Changing a nanobody against an HxlR-type helix-turn-helix protein

The target is an HTH hxlR-type domain-containing protein from Archangiaceae.

Target sequence: MRKTSSTNFKNERALDESCPLAYAIRLIGHRWKPHLLWDLFSGPKRFSELKARTEGISERMLASQLKQLEVDGLVEKLPLRPGARVAKYRISQAGQQLQPLLLELARWGQKHRVARRDRGK

Starting nanobody, numbered sequentially like the target: QVQLVESGGGLVQAGGSLRLSCAASGFTLSTYNSHWYRQAPGKEREWVAAIQGEDDYAHYADSVKGRFTISRDNAKNTVYLQMNSLKPEDTAVYYCNVINNGNFPDAGLYWGQGTQVTVSS

Structure prediction before any mutation:
């Protein structure tokens, strides 16, 4: 959980309320969140499947990121049936709508990153 | 050549039904996420429904939930939108969109040219 200092937390929330872009970036702009969302666009996955597909993430960090995505309404934890040992995670309705937006953002990012490298030569 | 071709639009009275089709050629739909969007005159394009490639899980906008059903027929390489209990507010050009969930950023993103749906009162 992000540690809340009074001033920083209030400043972030005020900007969210006045700027839809700032709000959206806060929801998805943390380390592994765009990658995890992308993995879930194709279908539900177990925690272990997400861990295997996400190089460098610890189990503690993965659990934290999935919980944050769930709290923010972008991911759902599927109900366990009686006797089931492993939950699956699924993209929510709101989360599914992000798929084309994230792809376009990634395409822009790739072009911009390449252009900066070429100019620095 | 990759193509998406929508069909099945037309004029229908309120309360009626239509089934839209989105036929893909040049690639196989079974691993792509497929979306339907619509755009009414003078309005922004809005998301309507999606079906996931791996699990066939479907998501719907609240405005169409319970009335519209998205499905995929892999043998025909076609995605459908069954639209029941149509309302004048459903009048729009309907577009299909498919996204390959391959590695970023080389995932394919394809749009059809649209099919008109007009619902008269």

Every structure and effect on binding described here is a computed estimate, and none has been measured.

The first design changes the nanobody by Asn33Glu + Ile99Met. In the parent, the best design so far, Asn33 of CDR1 hydrogen-bonds to the target's Gln99 and Phe41 backbone, and Ile99 of CDR3 packs on target Gln99 and Pro100. Predicted affinity is lower, and the parent stays. No reliable pose emerges. The longer side chains may fit poorly around target Gln99, but either could be responsible.

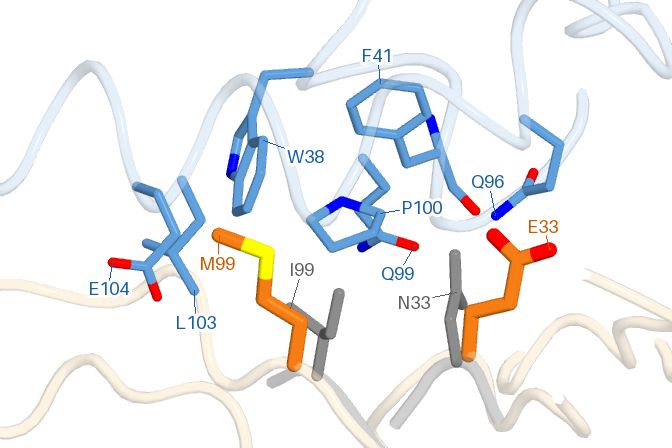
Asn33Glu + Ile99Met overlaid on the parent's pose near target Phe41, Gln99 and Pro100, with old side chains gray, new ones orange and target residues blue. Dashes in these pictures mark polar contacts in a single prediction; the discussion ignores those that don't recur across predictions.

Pro105Val + Leu109Val alters CDR3, where Pro105 grazes target Gln110 and Leu109 rests on target Pro100 and Leu103. Predicted affinity is about the same, so neither change is kept. Val105 makes no lasting contact, while Val109 packs on target Leu103 and Arg107, apparently an even trade.

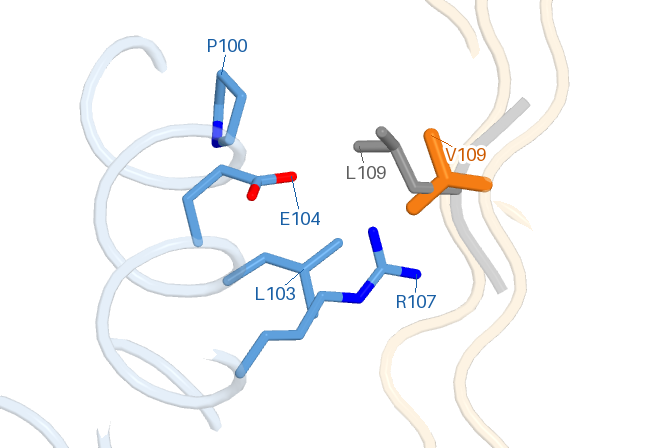
Leu109Val beside target Pro100, Leu103 and Arg107.

Next comes Glu54Asp + Tyr57Asn + Asn100Glu. In CDR2, Glu54 hydrogen-bonds to target Ser42 and forms a salt bridge with target Lys45, while Tyr57 packs on and hydrogen-bonds to target Arg90. Asn100 brushes target Trp38. The design has lower predicted affinity and is dropped. Its placement is uncertain, but the shorter CDR2 side chains plausibly fall short of their partners.

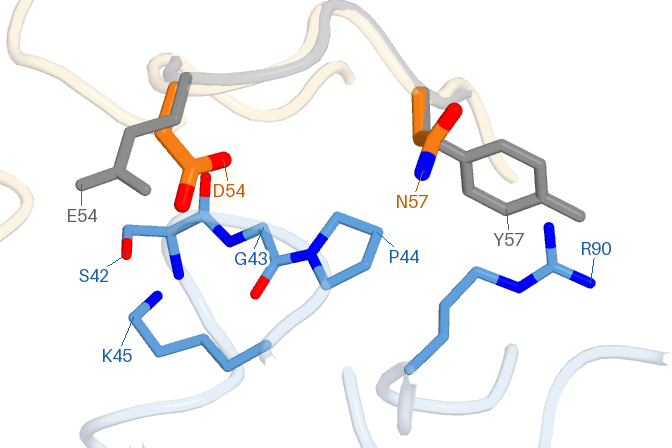
Glu54Asp + Tyr57Asn overlaid on the parent's pose near target Ser42, Lys45 and Arg90.

Tyr57Ile + Gly102Pro replaces the ring on target Arg90 and a CDR3 glycine that skims target Trp38. Predicted affinity hardly moves, and the parent stands. In a shifted pose, Ile57 still packs on Arg90, and Pro102 meets target Trp38, Asp39 and Arg53. The nanobody's Asn33 leaves target Gln99 for Ser42, so gains may offset losses.

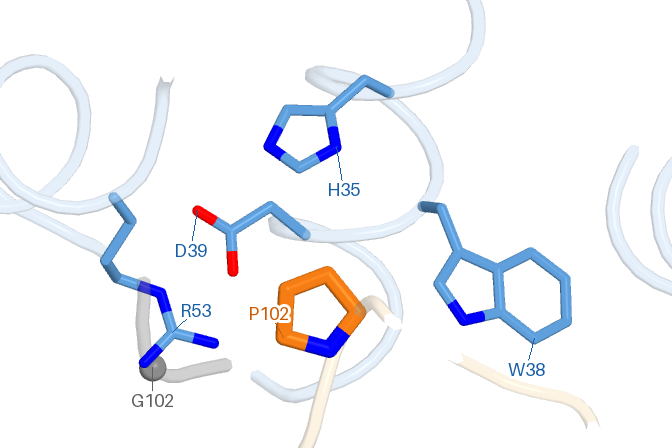
Gly102Pro near target Trp38, Asp39 and Arg53, with the parent overlaid on the new pose.

In Asp55Asn + Pro105Met, the original aspartate packs on target Pro44 and the proline lies at the edge of target Gln110. The pair lowers predicted affinity and is discarded. Without a dependable pose, the contacts cannot explain why.

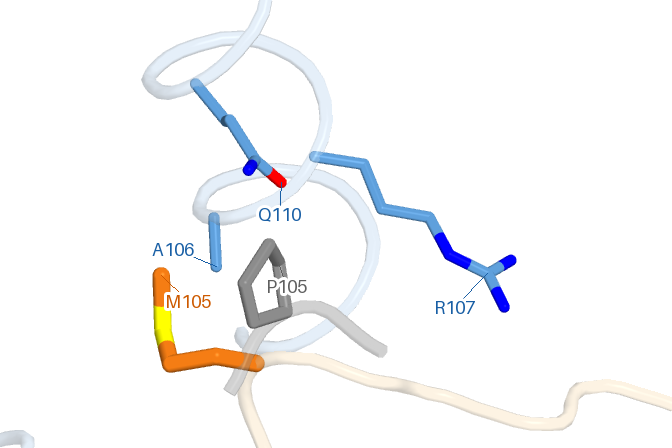
Pro105Met overlaid on the parent's pose near target Arg107 and Gln110.

Asn33Tyr + Ala50Pro replaces the asparagine bonded to target Phe41 and Gln99, along with a CDR2 alanine lying against target Gln96. Predicted affinity is little changed, and neither is retained. Tyr33 packs on target Ser42, and Pro50 has no steady partner. The nanobody shifts, and its framework Tyr37 bonds to target Gln99, perhaps compensating.

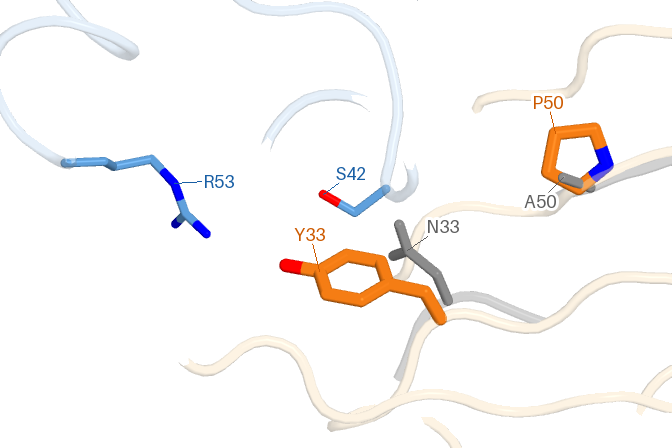
Asn33Tyr + Ala50Pro near target Ser42 and Arg53, with the parent overlaid on the new pose.

Ala50Gly + Phe104Leu + Pro105Leu changes that alanine again, the proline near target Gln110, and a CDR3 phenylalanine packed on target Trp38, Leu103 and Ala106. Predicted affinity stays level, leaving the parent in place. Gly50 loses contact, Leu104 keeps only Trp38, and Leu105 scarcely reaches the target. The pose shifts, and framework Tyr37 and Trp47 engage target Gln96, which may cover the losses.

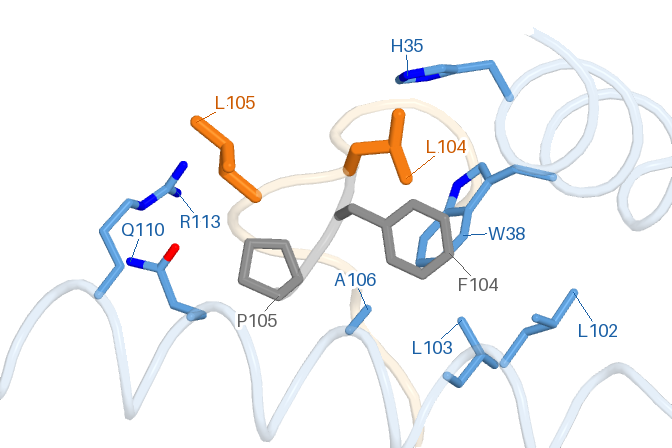
Phe104Leu + Pro105Leu near target Trp38, Leu103, Ala106 and Gln110.

Asn33Thr + Tyr57Phe revisits the asparagine at target Phe41 and Gln99 and the tyrosine at target Arg90. Predicted affinity is higher, and this design becomes the parent. Thr33 keeps the bond to the Phe41 backbone and packs on Gln99 without bonding to it. Phe57 still lies on Arg90, so the tyrosine hydroxyl seems dispensable. The contacts, mostly lost or retained, do not explain the gain or assign it to either change.

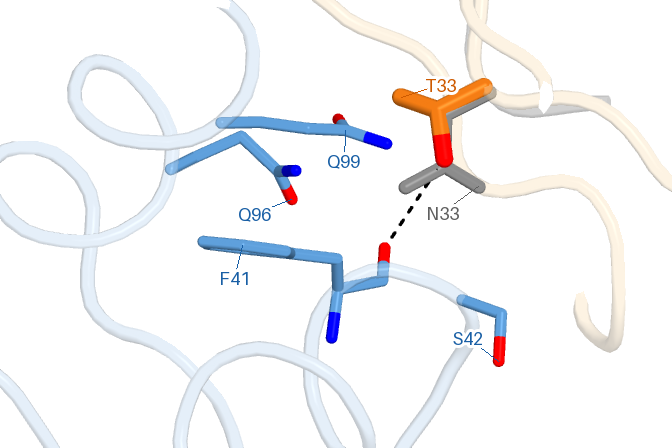
Asn33Thr beside target Phe41 and Gln99.

Leu109Asp puts a charge in place of a leucine that now packs on target Leu103 and Glu104. Predicted affinity rises, and the change is carried forward. Asp109 still touches Leu103 and forms a salt bridge with target Arg107. That pairing probably outweighs repulsion from nearby Glu104, and offers something the earlier valine could not.

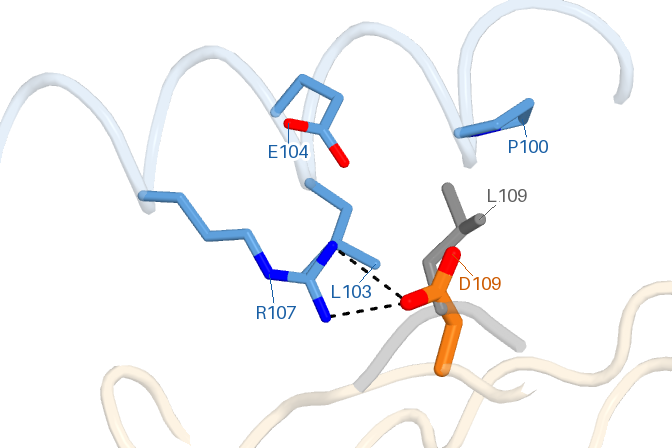
Leu109Asp beside target Leu103, Glu104 and Arg107.

The next design is Gln52Thr + Gly53Ser + Gly102Arg. In CDR2, Gln52 packs on target Ser42 and Gly43 and bonds to target Gln96, while Gly53 grazes Ser42. The Gly102 backbone bonds to target Trp38. With higher predicted affinity, this becomes the new parent. Thr52 makes only light contact, Ser53 gains a backbone-to-backbone hydrogen bond with Ser42, and Arg102 keeps the bond to Trp38. Replacing flexible glycines may steady the loops, though no change is tested alone.

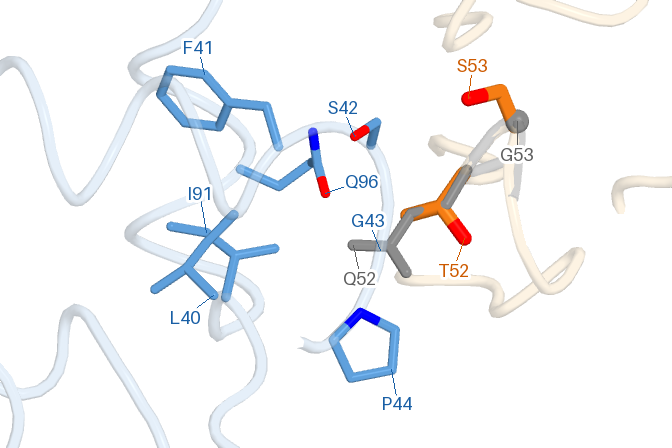
Gln52Thr + Gly53Ser near target Phe41, Ser42, Gly43 and Gln96.

Leu29Ile + Asn100Glu + Phe104Val involves a CDR1 leucine with no regular contact, the asparagine brushing target Trp38, and the ring on target Trp38, Leu103 and Ala106. Predicted affinity falls, so the parent remains. Ile29 and Glu100 engage no more than their predecessors, and Val104 loses Leu103. The nanobody's Asn101 also lets go of target Trp38 and Gln99, suggesting a disturbance along CDR3.

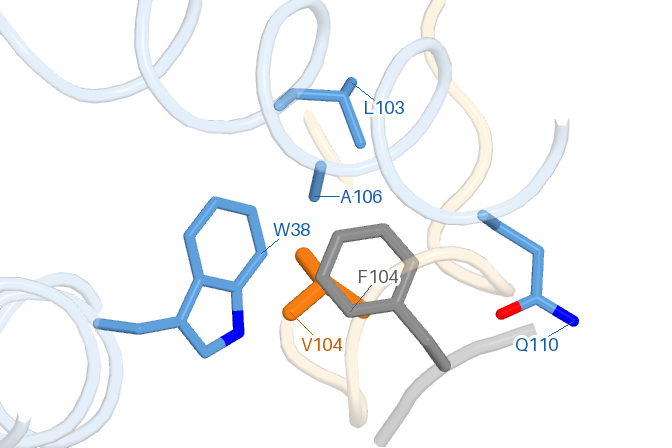
Phe104Val near target Trp38, Leu103 and Ala106.

Asp55Ser + Phe57Glu + Asp109Asn replaces the residues touching target Pro44, Arg90 and Arg107, respectively. Predicted affinity is far lower, and all are rejected. The complex cannot be modelled with confidence. Losing both the ring on Arg90 and the charge facing Arg107 is a plausible cause, although the effects cannot be separated.

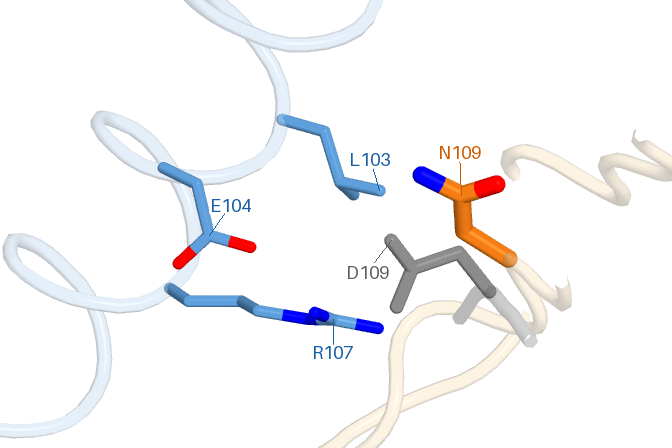
Asp109Asn overlaid on the parent's pose near target Leu103, Glu104 and Arg107.

Asn100Glu + Phe104Val changes the two residues near target Trp38 while leaving Leu29 alone. The result is lower predicted affinity, and the pair is set aside. Val104 again misses target Leu103, and Asn101 loses the same partners, so the damage does not require Leu29Ile.

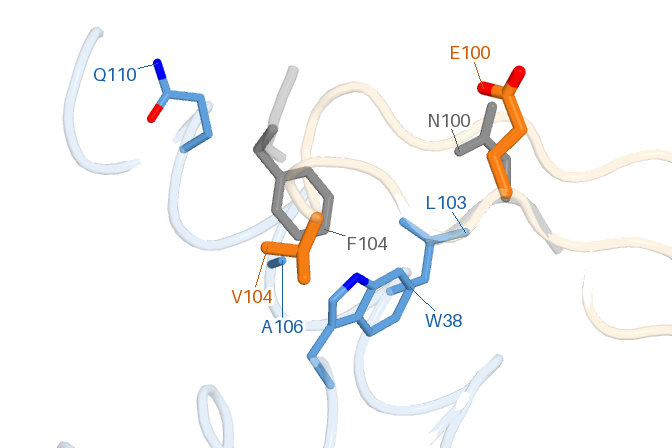
Asn100Glu + Phe104Val near target Trp38, Leu103 and Ala106.

Phe104Val alone tests the ring on target Trp38, Leu103 and Ala106. Predicted affinity is lower, and phenylalanine stays. Valine reaches Trp38 and Ala106 but not Leu103, and the nanobody's Asn101 detaches from Trp38. In this loop, the large ring probably both covers the hydrophobic patch and helps position its neighbors.

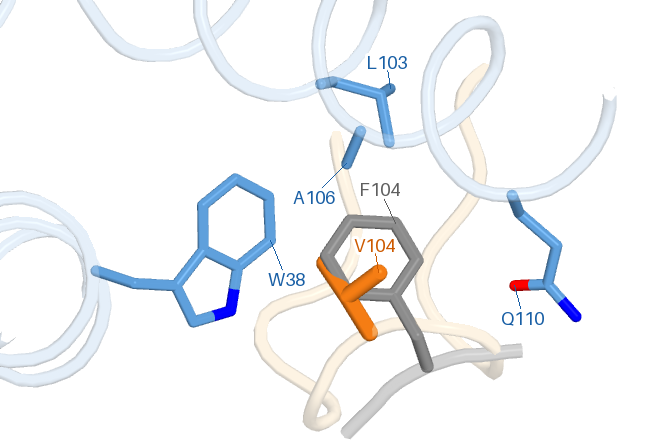
Phe104Val alone, beside target Trp38, Leu103 and Ala106.

His35Gln replaces a CDR1 histidine that packs on target Gln96 and hydrogen-bonds to target Gln99. Predicted affinity drops, and the change is not kept. The new glutamine only skims target Gln99 and Pro100. Although it can form hydrogen bonds, it apparently lacks the rigid shape that lets histidine serve both partners.

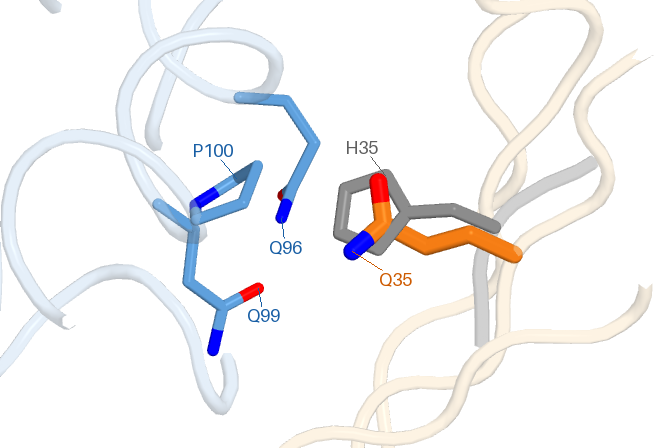
His35Gln beside target Gln96, Gln99 and Pro100.

In Asn103Pro + Phe104Val + Pro105Ala, the ring on the target's hydrophobic patch changes along with two neighbors that lack steady contacts. Predicted affinity is comparable to that of the parent, which is retained. Val104 packs only on target Trp38, Pro103 grazes it, and Ala105 stays clear. Asn101 loses its bonds, but the nanobody's Ile99 gains target Trp38 and its His35 gains target Pro100. The cost of valine thus seems to depend on the surrounding loop.

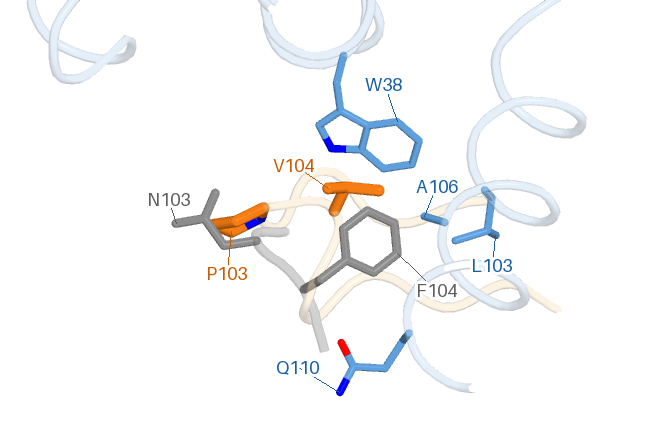
Asn103Pro + Phe104Val near target Trp38, Leu103 and Ala106.

Ile99Gln replaces the isoleucine packed on target Gln99 and Pro100. Predicted affinity is much lower, and the parent is kept. No trustworthy pose is found. A flexible, polar side chain probably suits this site less than a compact, branched, nonpolar one, which is also consistent with the earlier design containing methionine.

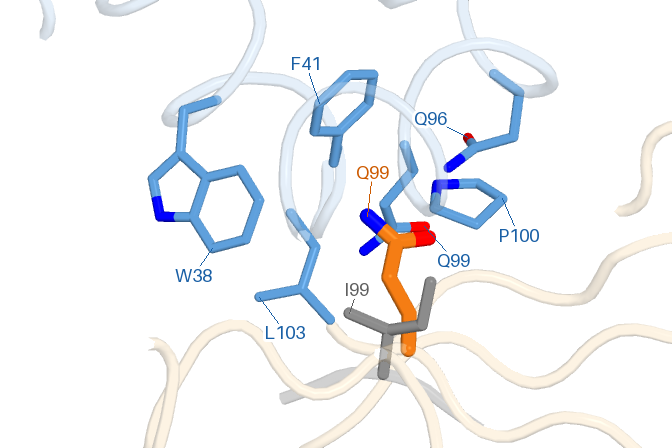
Ile99Gln overlaid on the parent's pose near target Gln99 and Pro100.

The best design overall carries Asn33Thr + Gln52Thr + Gly53Ser + Tyr57Phe + Gly102Arg + Leu109Asp. Its predicted affinity is far higher than that of the starting nanobody, and its interface is modelled with confidence.

Final nanobody: QVQLVESGGGLVQAGGSLRLSCAASGFTLSTYTSHWYRQAPGKEREWVAAITSEDDFAHYADSVKGRFTISRDNAKNTVYLQMNSLKPEDTAVYYCNVINNRNFPDAGDYWGQGTQVTVSS

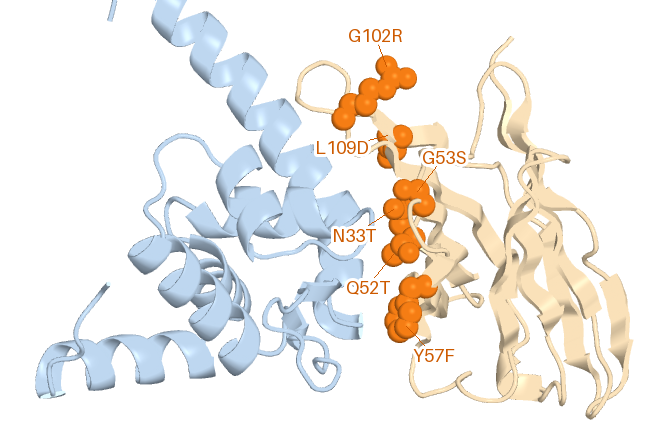
The final complex, with the target pale blue, the nanobody pale orange and the side chains that differ from the start as orange spheres.

Along the target helix running from Gln96 to Arg107, the predictions favor a nanobody with histidine at 35 against Gln96 and Gln99, isoleucine at 99 against Pro100, and aspartate at 109 facing Arg107. They favor phenylalanine at 104 over the patch formed by target Trp38, Leu103 and Ala106, with the nanobody's Asn101 bonded nearby. Single changes support the choices at 35, 99, 104 and 109.

On evidence from combined changes, the target's Phe41 to Lys45 stretch suits small polar residues at nanobody positions 33, 52 and 53, with hydrogen bonds to its backbone, and Glu54 reaching to Lys45. Target Arg90 appears to want a bulky, largely nonpolar partner at 57. Framework Trp47 and CDR2 His59 contact the region around target Gln93 but remain untested.

The predictions argue against glutamine at nanobody positions 35 or 99 and against valine at 104 in an otherwise unchanged loop. Less certainly, they disfavor shortening Glu54, replacing Asp55, putting asparagine or glutamate at 57, and removing the charge at 109.